The target is an integration host factor-like helix-two turn-helix domain-containing protein from Actinomycetota.

Target sequence: MATSDSSIAVDQSRSVAIASAQLLRQEMSRVLAEISAGSLSIIDVLTKNKSHEATNRLYLVKALESVVSIGKIKARRIMADLEITEKRRIESLSSQEREELLKSVKAFV

Starting nanobody, numbered sequentially along the chain: QLQLVESGGGLVQAGGSMRLSCAASRNIIDYLMGWHRQAPGKQRELVAKIGFFSTKYADSVKGRFTISRDNTKNTVYLQMNSLKVEDTAVYYCAARGADEGQYYWGQGTQVTVSS

Here is the predicted structure of the unmutated complex.
């Protein structure tokens, strides 16, 4: 590794990447808070999510448990019924999984 | 670490009934429980599954088989009615939770339907 301008550019690139990750995590926390407050519908999260990175990167389990009428226990039971593990993010859900999730969550909202 | 033990299999005449039981070593309330079967020379196939909110059946057994659970006994049942020769198979109990990527399996119980 060079000890001049190349070393400084690598450090600056790393700092930008860290700051971007922190902003993404902050936005993800804000989305979860909106779900908890009822200002963002879990139905909309599961149907209209393709353009919003923070929503897409959310773990499904965190989004579900943030819905007041669901909570931690029911979220995991819904996911077990559908064979969706806790490592799954919203963006990874197939069309069939989204349809099944919508059917399940509508019983609670 | 979850252990599953099937019982209730045996020989039955076509048109008859049989009830399989699956005893679990731990509480199963949060598990997706199921019955699968494997006939000689065939791949293992889903028969029925029961979660906390839902049940699902293979098309070949709908209307004839009923899956149920008793969470206080950590036990899952498969009531099999109107049995056909093609229902002959080894029946396996299975369990899967939300935080696990794999099924737990029992050792299986033989069901033989004679014509």
């Amino acid at each position: 590794m060079a000890t001049s301008d190349s070393s400084i550019a690598v450090d600056q690139s790393r700092s930008v990447a860290i700051a971007s990750a922190q902003l993404l995590r902050q936005e993800m926390s804000r989305v979860l808070a909106e779900i908890s407050a009822g200002s963002l519908s879990i139905i909309d999260v599961l149907t209209k999510n393709k353009s919003h990175e923070a929503t897409n990167r959310l773990y499904l389990v965190k989004a579900l448990e943030s819905v007041v009428s669901i909570g931690k226990i029911k979220a995991r039971r819904i996911m077990a019924d559908l064979e969706i593990t806790e490592k799954r993010r919203i963006e990874s859900l197939s069309s069939q999984e989204r349809e099944e999730l919508l059917k399940s969550v509508k019983a609670f909202v | 670490q979850l252990q599953l033990v099937e019982s209730g299999g045996g020989l039955v005449q076509a048109g008859g009934s049989m009830r399989l039981s699956c005893a679990a070593s731990r509480n199963i309330i949060d598990y997706l429980m199921g019955w699968h079967r494997q006939a000689p020379g065939k791949q293992r196939e889903l028969v029925a599954k029961i979660g906390f909110f839902s049940t699902k059946y293979a098309d070949s057994v709908k209307g004839r088989f009923t899956i149920s659970r008793d969470n206080t006994k950590n036990t899952v049942y498969l009531q099999m009615n109107s049995l056909k020769v093609e229902d002959t198979a080894v029946y396996y109990c299975a369990a899967r939770g939300a935080d696990e990527g794999q099924y737990y399996w029992g050792q299986g119980t033989q069901v033989t339907v004679s014509s």

Every structure and binding effect described here is predicted by computation, not measured.

The I29D candidate is set against the starting design, and its predicted binding is superior. This CDR1 position only grazes target Arg77, as either isoleucine or aspartate. A negative charge may suit the nearby arginine, though no salt bridge appears and binder Tyr103 loses its hydrogen bond to target Glu83. The candidate becomes the parent, the design on which further mutations are made.

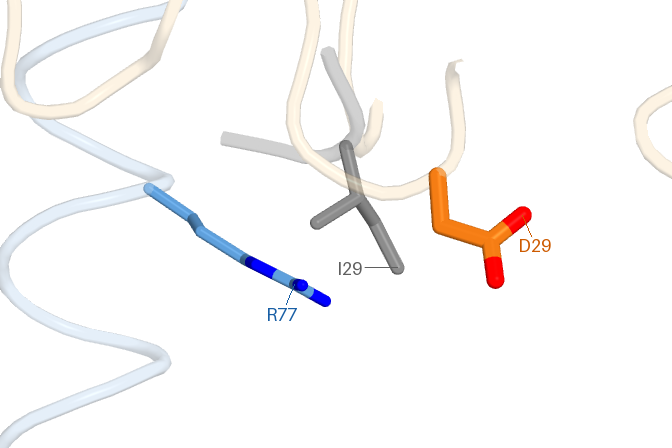
I29D beside target Arg77, with the old side chain in gray, the new one in orange and the target's residues in blue. In every panel, a dashed line is a polar contact in that particular model; the description keeps to bonds found in a majority of the models.

A98F, placed in the parent's CDR3, shifts predicted binding unfavorably. Ala98 lightly touches target Ala80, whereas the phenylalanine lies against Arg76, and binder Arg96 loses a hydrogen bond to the Ala80 backbone. The bulky ring may displace the loop. Ala98 stays.

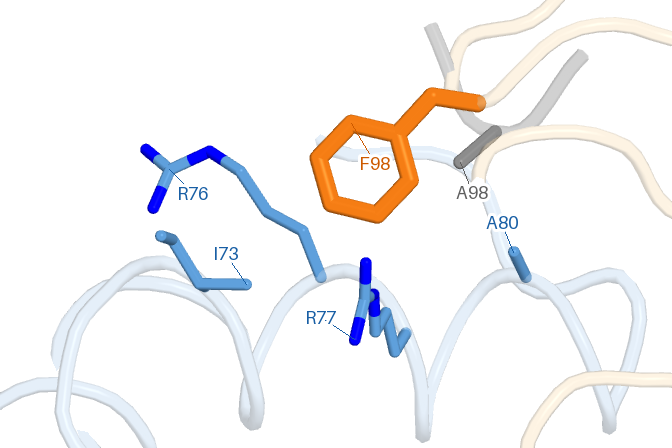
A98F with target Ile73, Arg76, Arg77 and Ala80.

It seems that D29L is unfavorable to modelled binding. Leucine gives up the aspartate's glancing contact with target Arg77 and finds no lasting partner. Aspartate has now outranked two hydrophobic residues here, which suggests that its charge is useful, and it is retained.

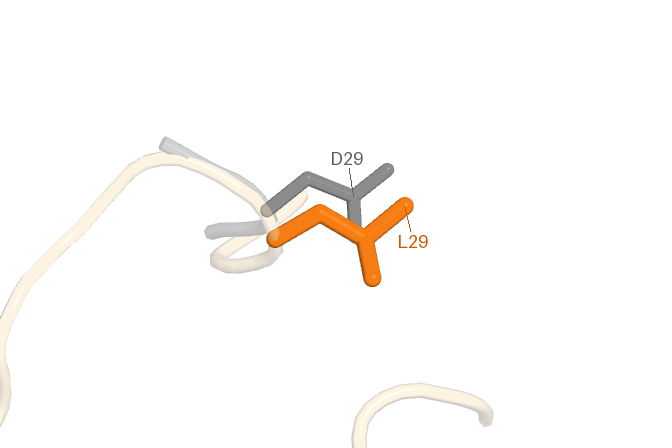
D29L, with no target residue close enough to be drawn.

The expected effect of S54L, in CDR2, is stronger binding. Serine's side-chain hydrogen bond to target Asp81 goes, but the backbone bond remains, and leucine rests against Asp81 and Leu82. Binder Leu32 and Arg96 also settle against target Glu83, the arginine forming a salt bridge. The gain may come from both the added nonpolar contact and this rearrangement. Leu54 is carried forward.

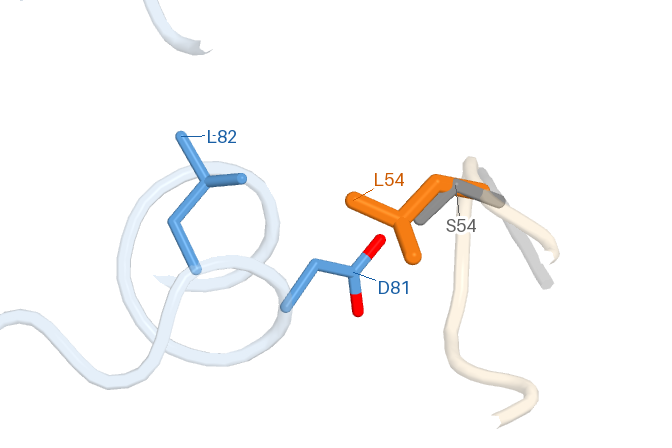
S54L with target Asp81 and Leu82.

Set against the new parent, the R96L candidate shows inferior predicted binding. Leucine at this CDR3 position still touches target Glu83 but cannot form the arginine's salt bridge, a plausible cost in this parent. The candidate is dropped.

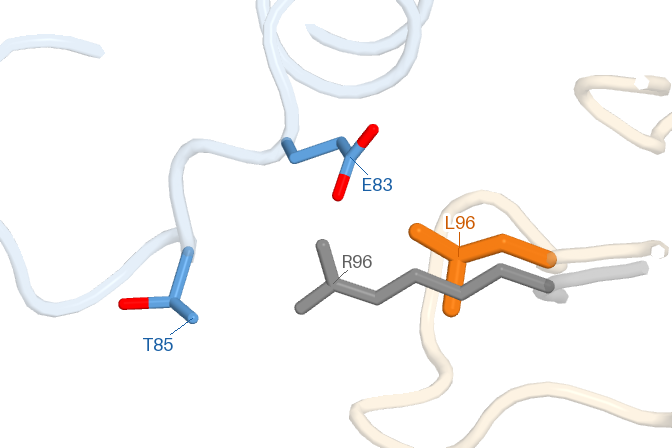
R96L with target Glu83 and Thr85.

L32R+F53K shifts computed binding sharply for the worse. In the parent, Leu32 of CDR1 leans on target Glu83, while Phe53 of CDR2 sits among target Lys74, Arg77, Ile78 and Phe108. The candidate cannot be placed reliably on the target. Lysine would seem a poor match for that hydrophobic patch with its basic rim, but neither mutation can be blamed alone, and neither is kept.

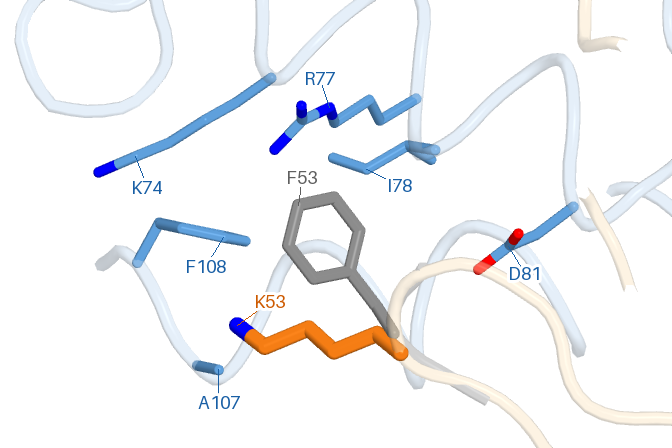
F53K among target Lys74, Arg77, Ile78, Asp81 and Phe108.

L54K appears unfavorable to predicted binding. Lysine keeps the backbone hydrogen bond to target Asp81 and the contact with Leu82, but no longer packs against Asp81. Binder Lys56 also loses its salt bridge to target Glu100, perhaps disturbed by a second positive charge nearby. Leu54 remains.

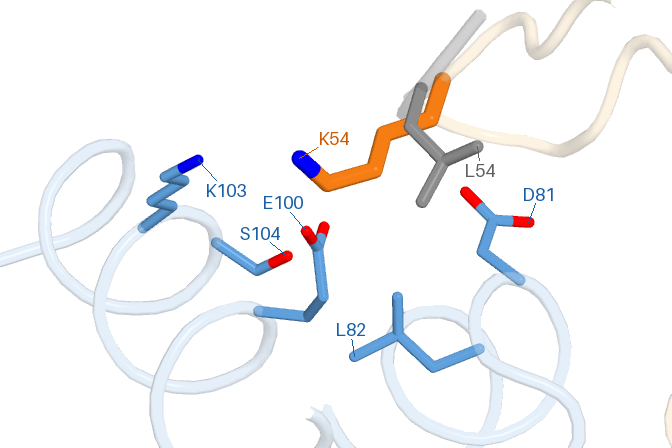
L54K with target Asp81, Leu82, Glu100, Lys103 and Ser104.

L54H is expected to make binding weaker. Histidine preserves the backbone bond and adds a hydrogen bond to target Ser104, but leucine's packing against Asp81 and Leu82 disappears, as does the salt bridge from binder Lys56. The new polar contact apparently does not repay these losses, and the parent stands.

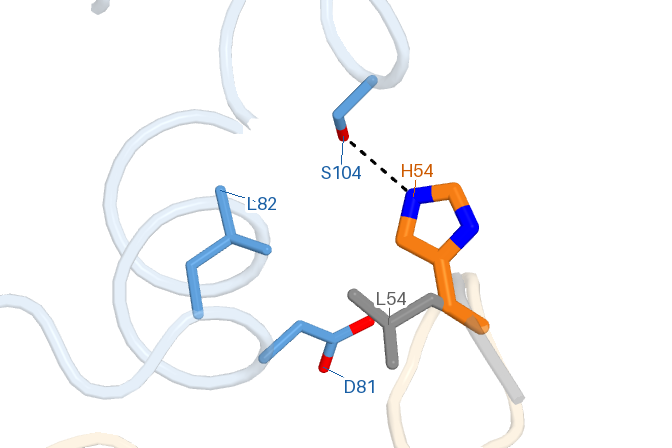
L54H with target Asp81, Leu82 and Ser104.

The F53D+R96K candidate is compared with the parent, and its modelled binding is far inferior. Asp53 holds the backbone bond to target Asp81, but loses all of the ring's packing and brings a negative charge close to that same acidic residue. Lys96 preserves the salt bridge to target Glu83. The contacts point toward position 53, although the mutations are not tested separately. Both are discarded.

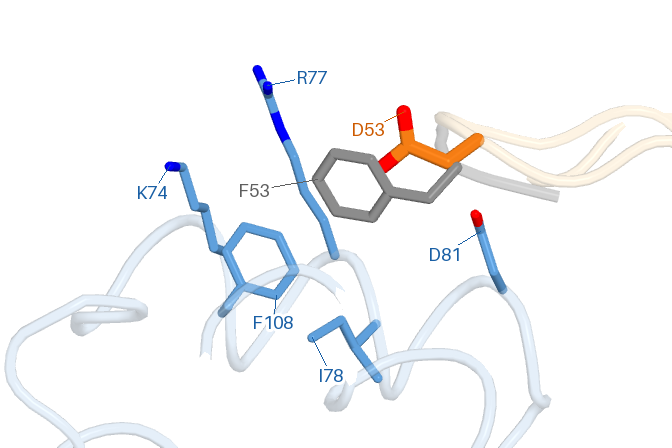
F53D among target Lys74, Arg77, Ile78, Asp81 and Phe108.

Placing F52R+A98I in the parent causes a large unfavorable shift in predicted binding. Phe52 of CDR2 normally lies against target Arg77 and Asp81, with a backbone hydrogen bond to the latter. No dependable binding geometry emerges for the candidate. Repulsion between Arg52 and target Arg77, crowding by Ile98, or both could be responsible. The parent is unchanged.

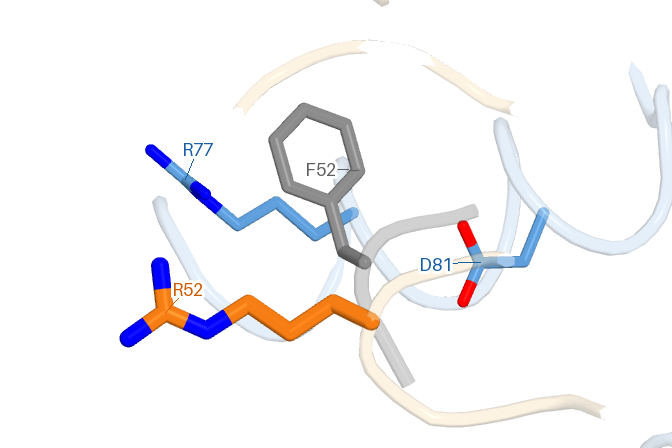
F52R with target Arg77 and Asp81.

It seems that G51K is highly unfavorable to computed binding. Gly51 only brushes target Asp81, yet it directly precedes the three CDR2 residues whose backbones bond to that aspartate. With lysine, the model finds no convincing complex, possibly because there is no room for a long side chain. Glycine stays.

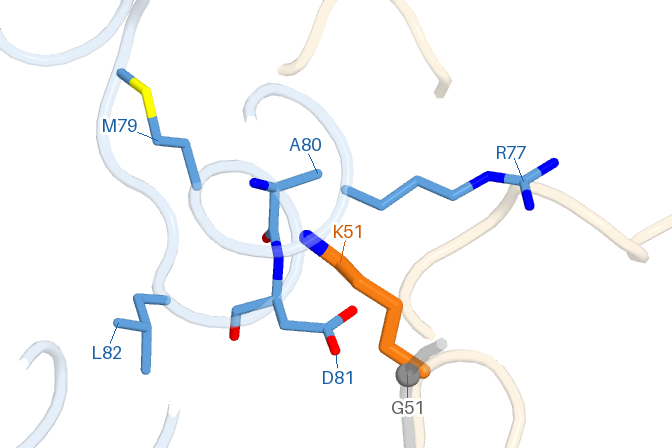
G51K laid onto the parent's pose, with target Arg77, Met79, Ala80, Asp81 and Leu82.

The predicted effect of L54F is weaker binding. The ring keeps both kinds of contact with target Asp81 and reaches Ile78, Ser104 and Phe108, but leaves Leu82. The contacts do not readily explain the decline, and touching more residues evidently need not mean a better fit. Leucine is retained.

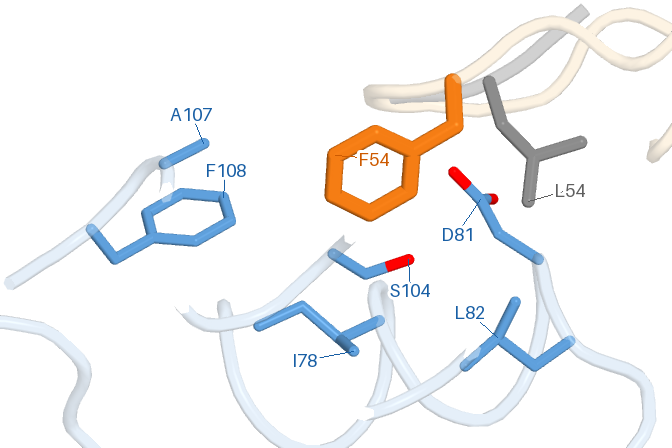
L54F among target Ile78, Asp81, Leu82, Ser104 and Phe108.

Against the parent, the F52Y+L54K candidate has far inferior predicted binding. Tyr52 adds a hydrogen bond to target Arg77 but stops packing against Asp81. Lys54 gives up leucine's packing and forms a salt bridge with target Glu100, while binder Lys56 loses its own. L54K alone costs less, so the tyrosine probably adds to the damage in this pairing. Neither mutation is adopted.

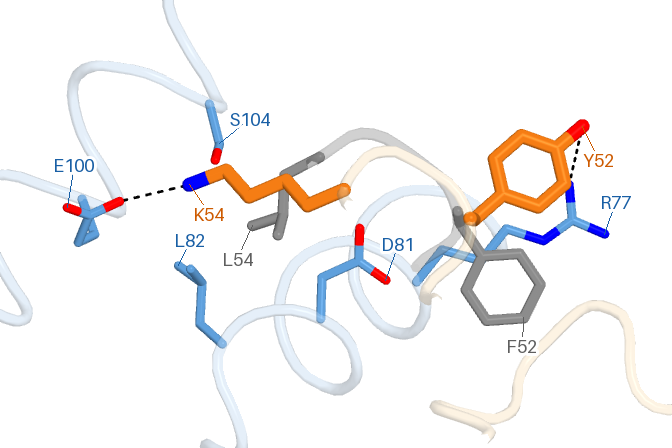
F52Y+L54K with target Arg77, Asp81, Leu82, Glu100 and Ser104.

Y103K, placed in CDR3, leaves modelled binding about where it was. The tyrosine's hydrogen bond to target Glu83, present in this parent, is lost, and lysine makes no stable contact. That bond therefore looks dispensable. With no gain from the swap, Tyr103 stays.

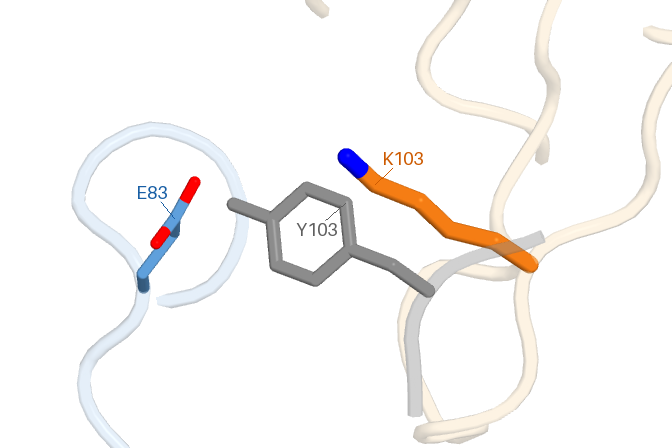
Y103K with target Glu83.

R96L+E100T appears favorable to predicted binding. Leu96 trades the salt bridge for packing across target Ala80, Glu83 and Thr85. Binder Lys49 gains a hydrogen bond to the backbone of target Asp81 and binder Ala98 meets target Arg77, although Leu54 slips off target Leu82. Binder position 100, also in CDR3, has no persistent target contact as glutamate or threonine.

Because R96L alone ranks below this same parent, E100T makes the difference in the pair. Removing a negative charge may ease the approach to an acidic surface or let the loop settle differently, but E100T is not tested alone. This candidate becomes the parent.

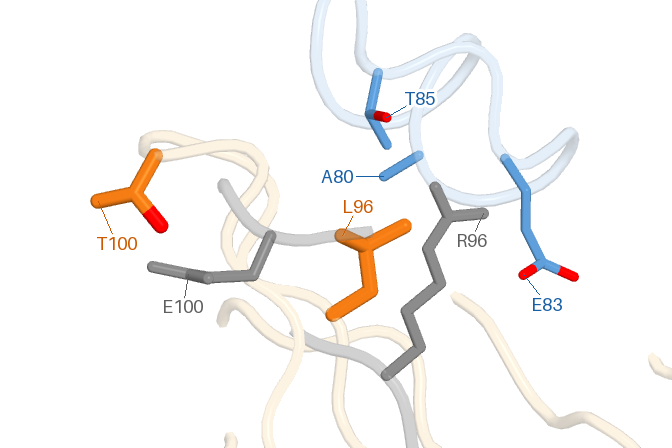
R96L+E100T with target Ala80, Glu83 and Thr85.

The expected effect of G51P is much weaker binding. Where glycine sits lightly against target Asp81, proline yields no trustworthy pose. Its ring restricts the backbone and may distort the CDR2 segment that holds the aspartate. The mutation is set aside.

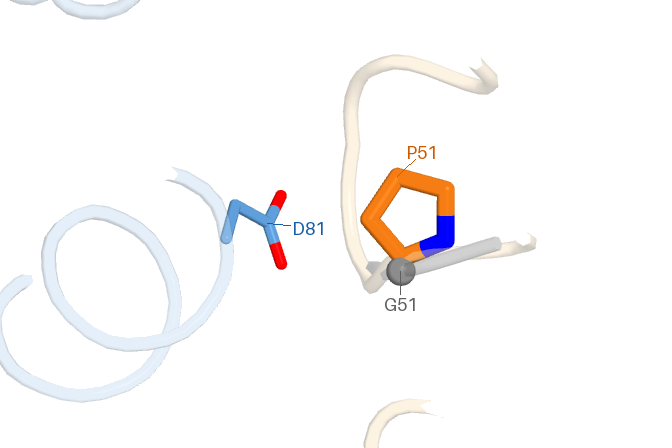
G51P with target Asp81.

The G51E candidate is set against the parent, and its computed binding is far inferior. Again the nanobody has no reliable placement. Glutamate could repel target Asp81, but lysine and proline also fare badly, so a need for glycine's small size or backbone freedom is the more consistent inference. Gly51 is kept.

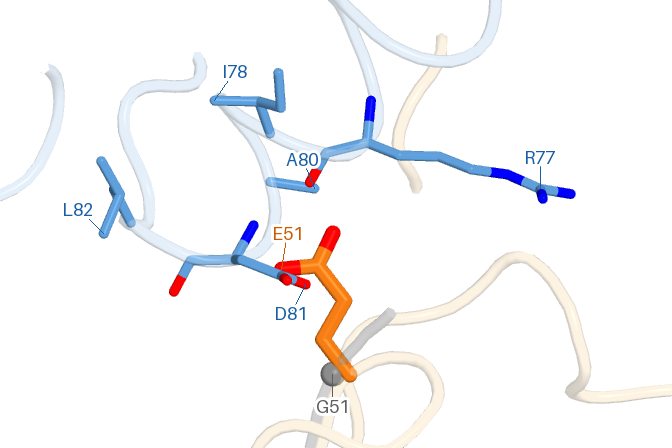
G51E laid onto the parent's pose, with target Arg77, Ile78, Ala80, Asp81 and Leu82.

The best candidate overall carries I29D+S54L+R96L+E100T. Its interface is modelled with confidence, and its predicted binding is far better than that of the starting design.

Final sequence: QLQLVESGGGLVQAGGSMRLSCAASRNIDDYLMGWHRQAPGKQRELVAKIGFFLTKYADSVKGRFTISRDNTKNTVYLQMNSLKVEDTAVYYCAALGADTGQYYWGQGTQVTVSS

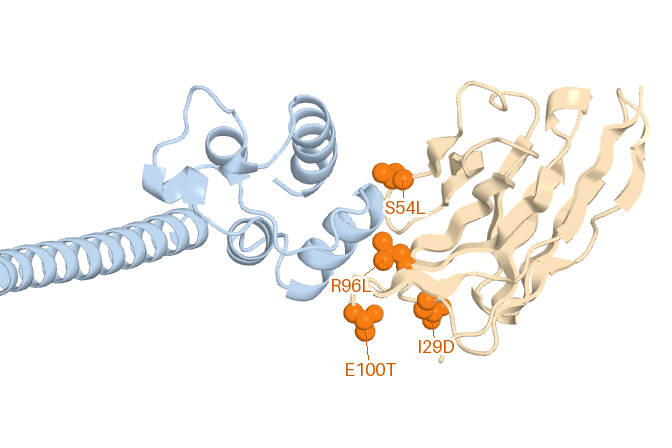
The final complex, with the target in pale blue, the binder in pale orange and the side chains that differ from the start as orange spheres.

The predictions favor a binder whose CDR2 backbone hydrogen-bonds to target Asp81, with Phe52 against target Arg77 and Asp81, and Phe53 against Arg77, Ile78 and Phe108. On either side of these rings, they favor glycine at 51 and the aliphatic leucine at 54, which outranks serine, lysine, histidine and phenylalanine.

Around this core, the favored design matches local charge. Binder Asp29 lies near target Arg77 and Asp30 forms a salt bridge with it, while binder Lys49 pairs with target Glu83 and Leu32 packs beside it. In CDR3, the predictions prefer a small residue at 98 and support leucine at 96 only alongside Thr100, whereas position 103 tolerates lysine. They argue against replacing Gly51, adding bulk at 98 or putting a hydrophobic residue at 29. Charged replacements for Phe52 and Phe53 also look best avoided, though that evidence comes only from paired mutations.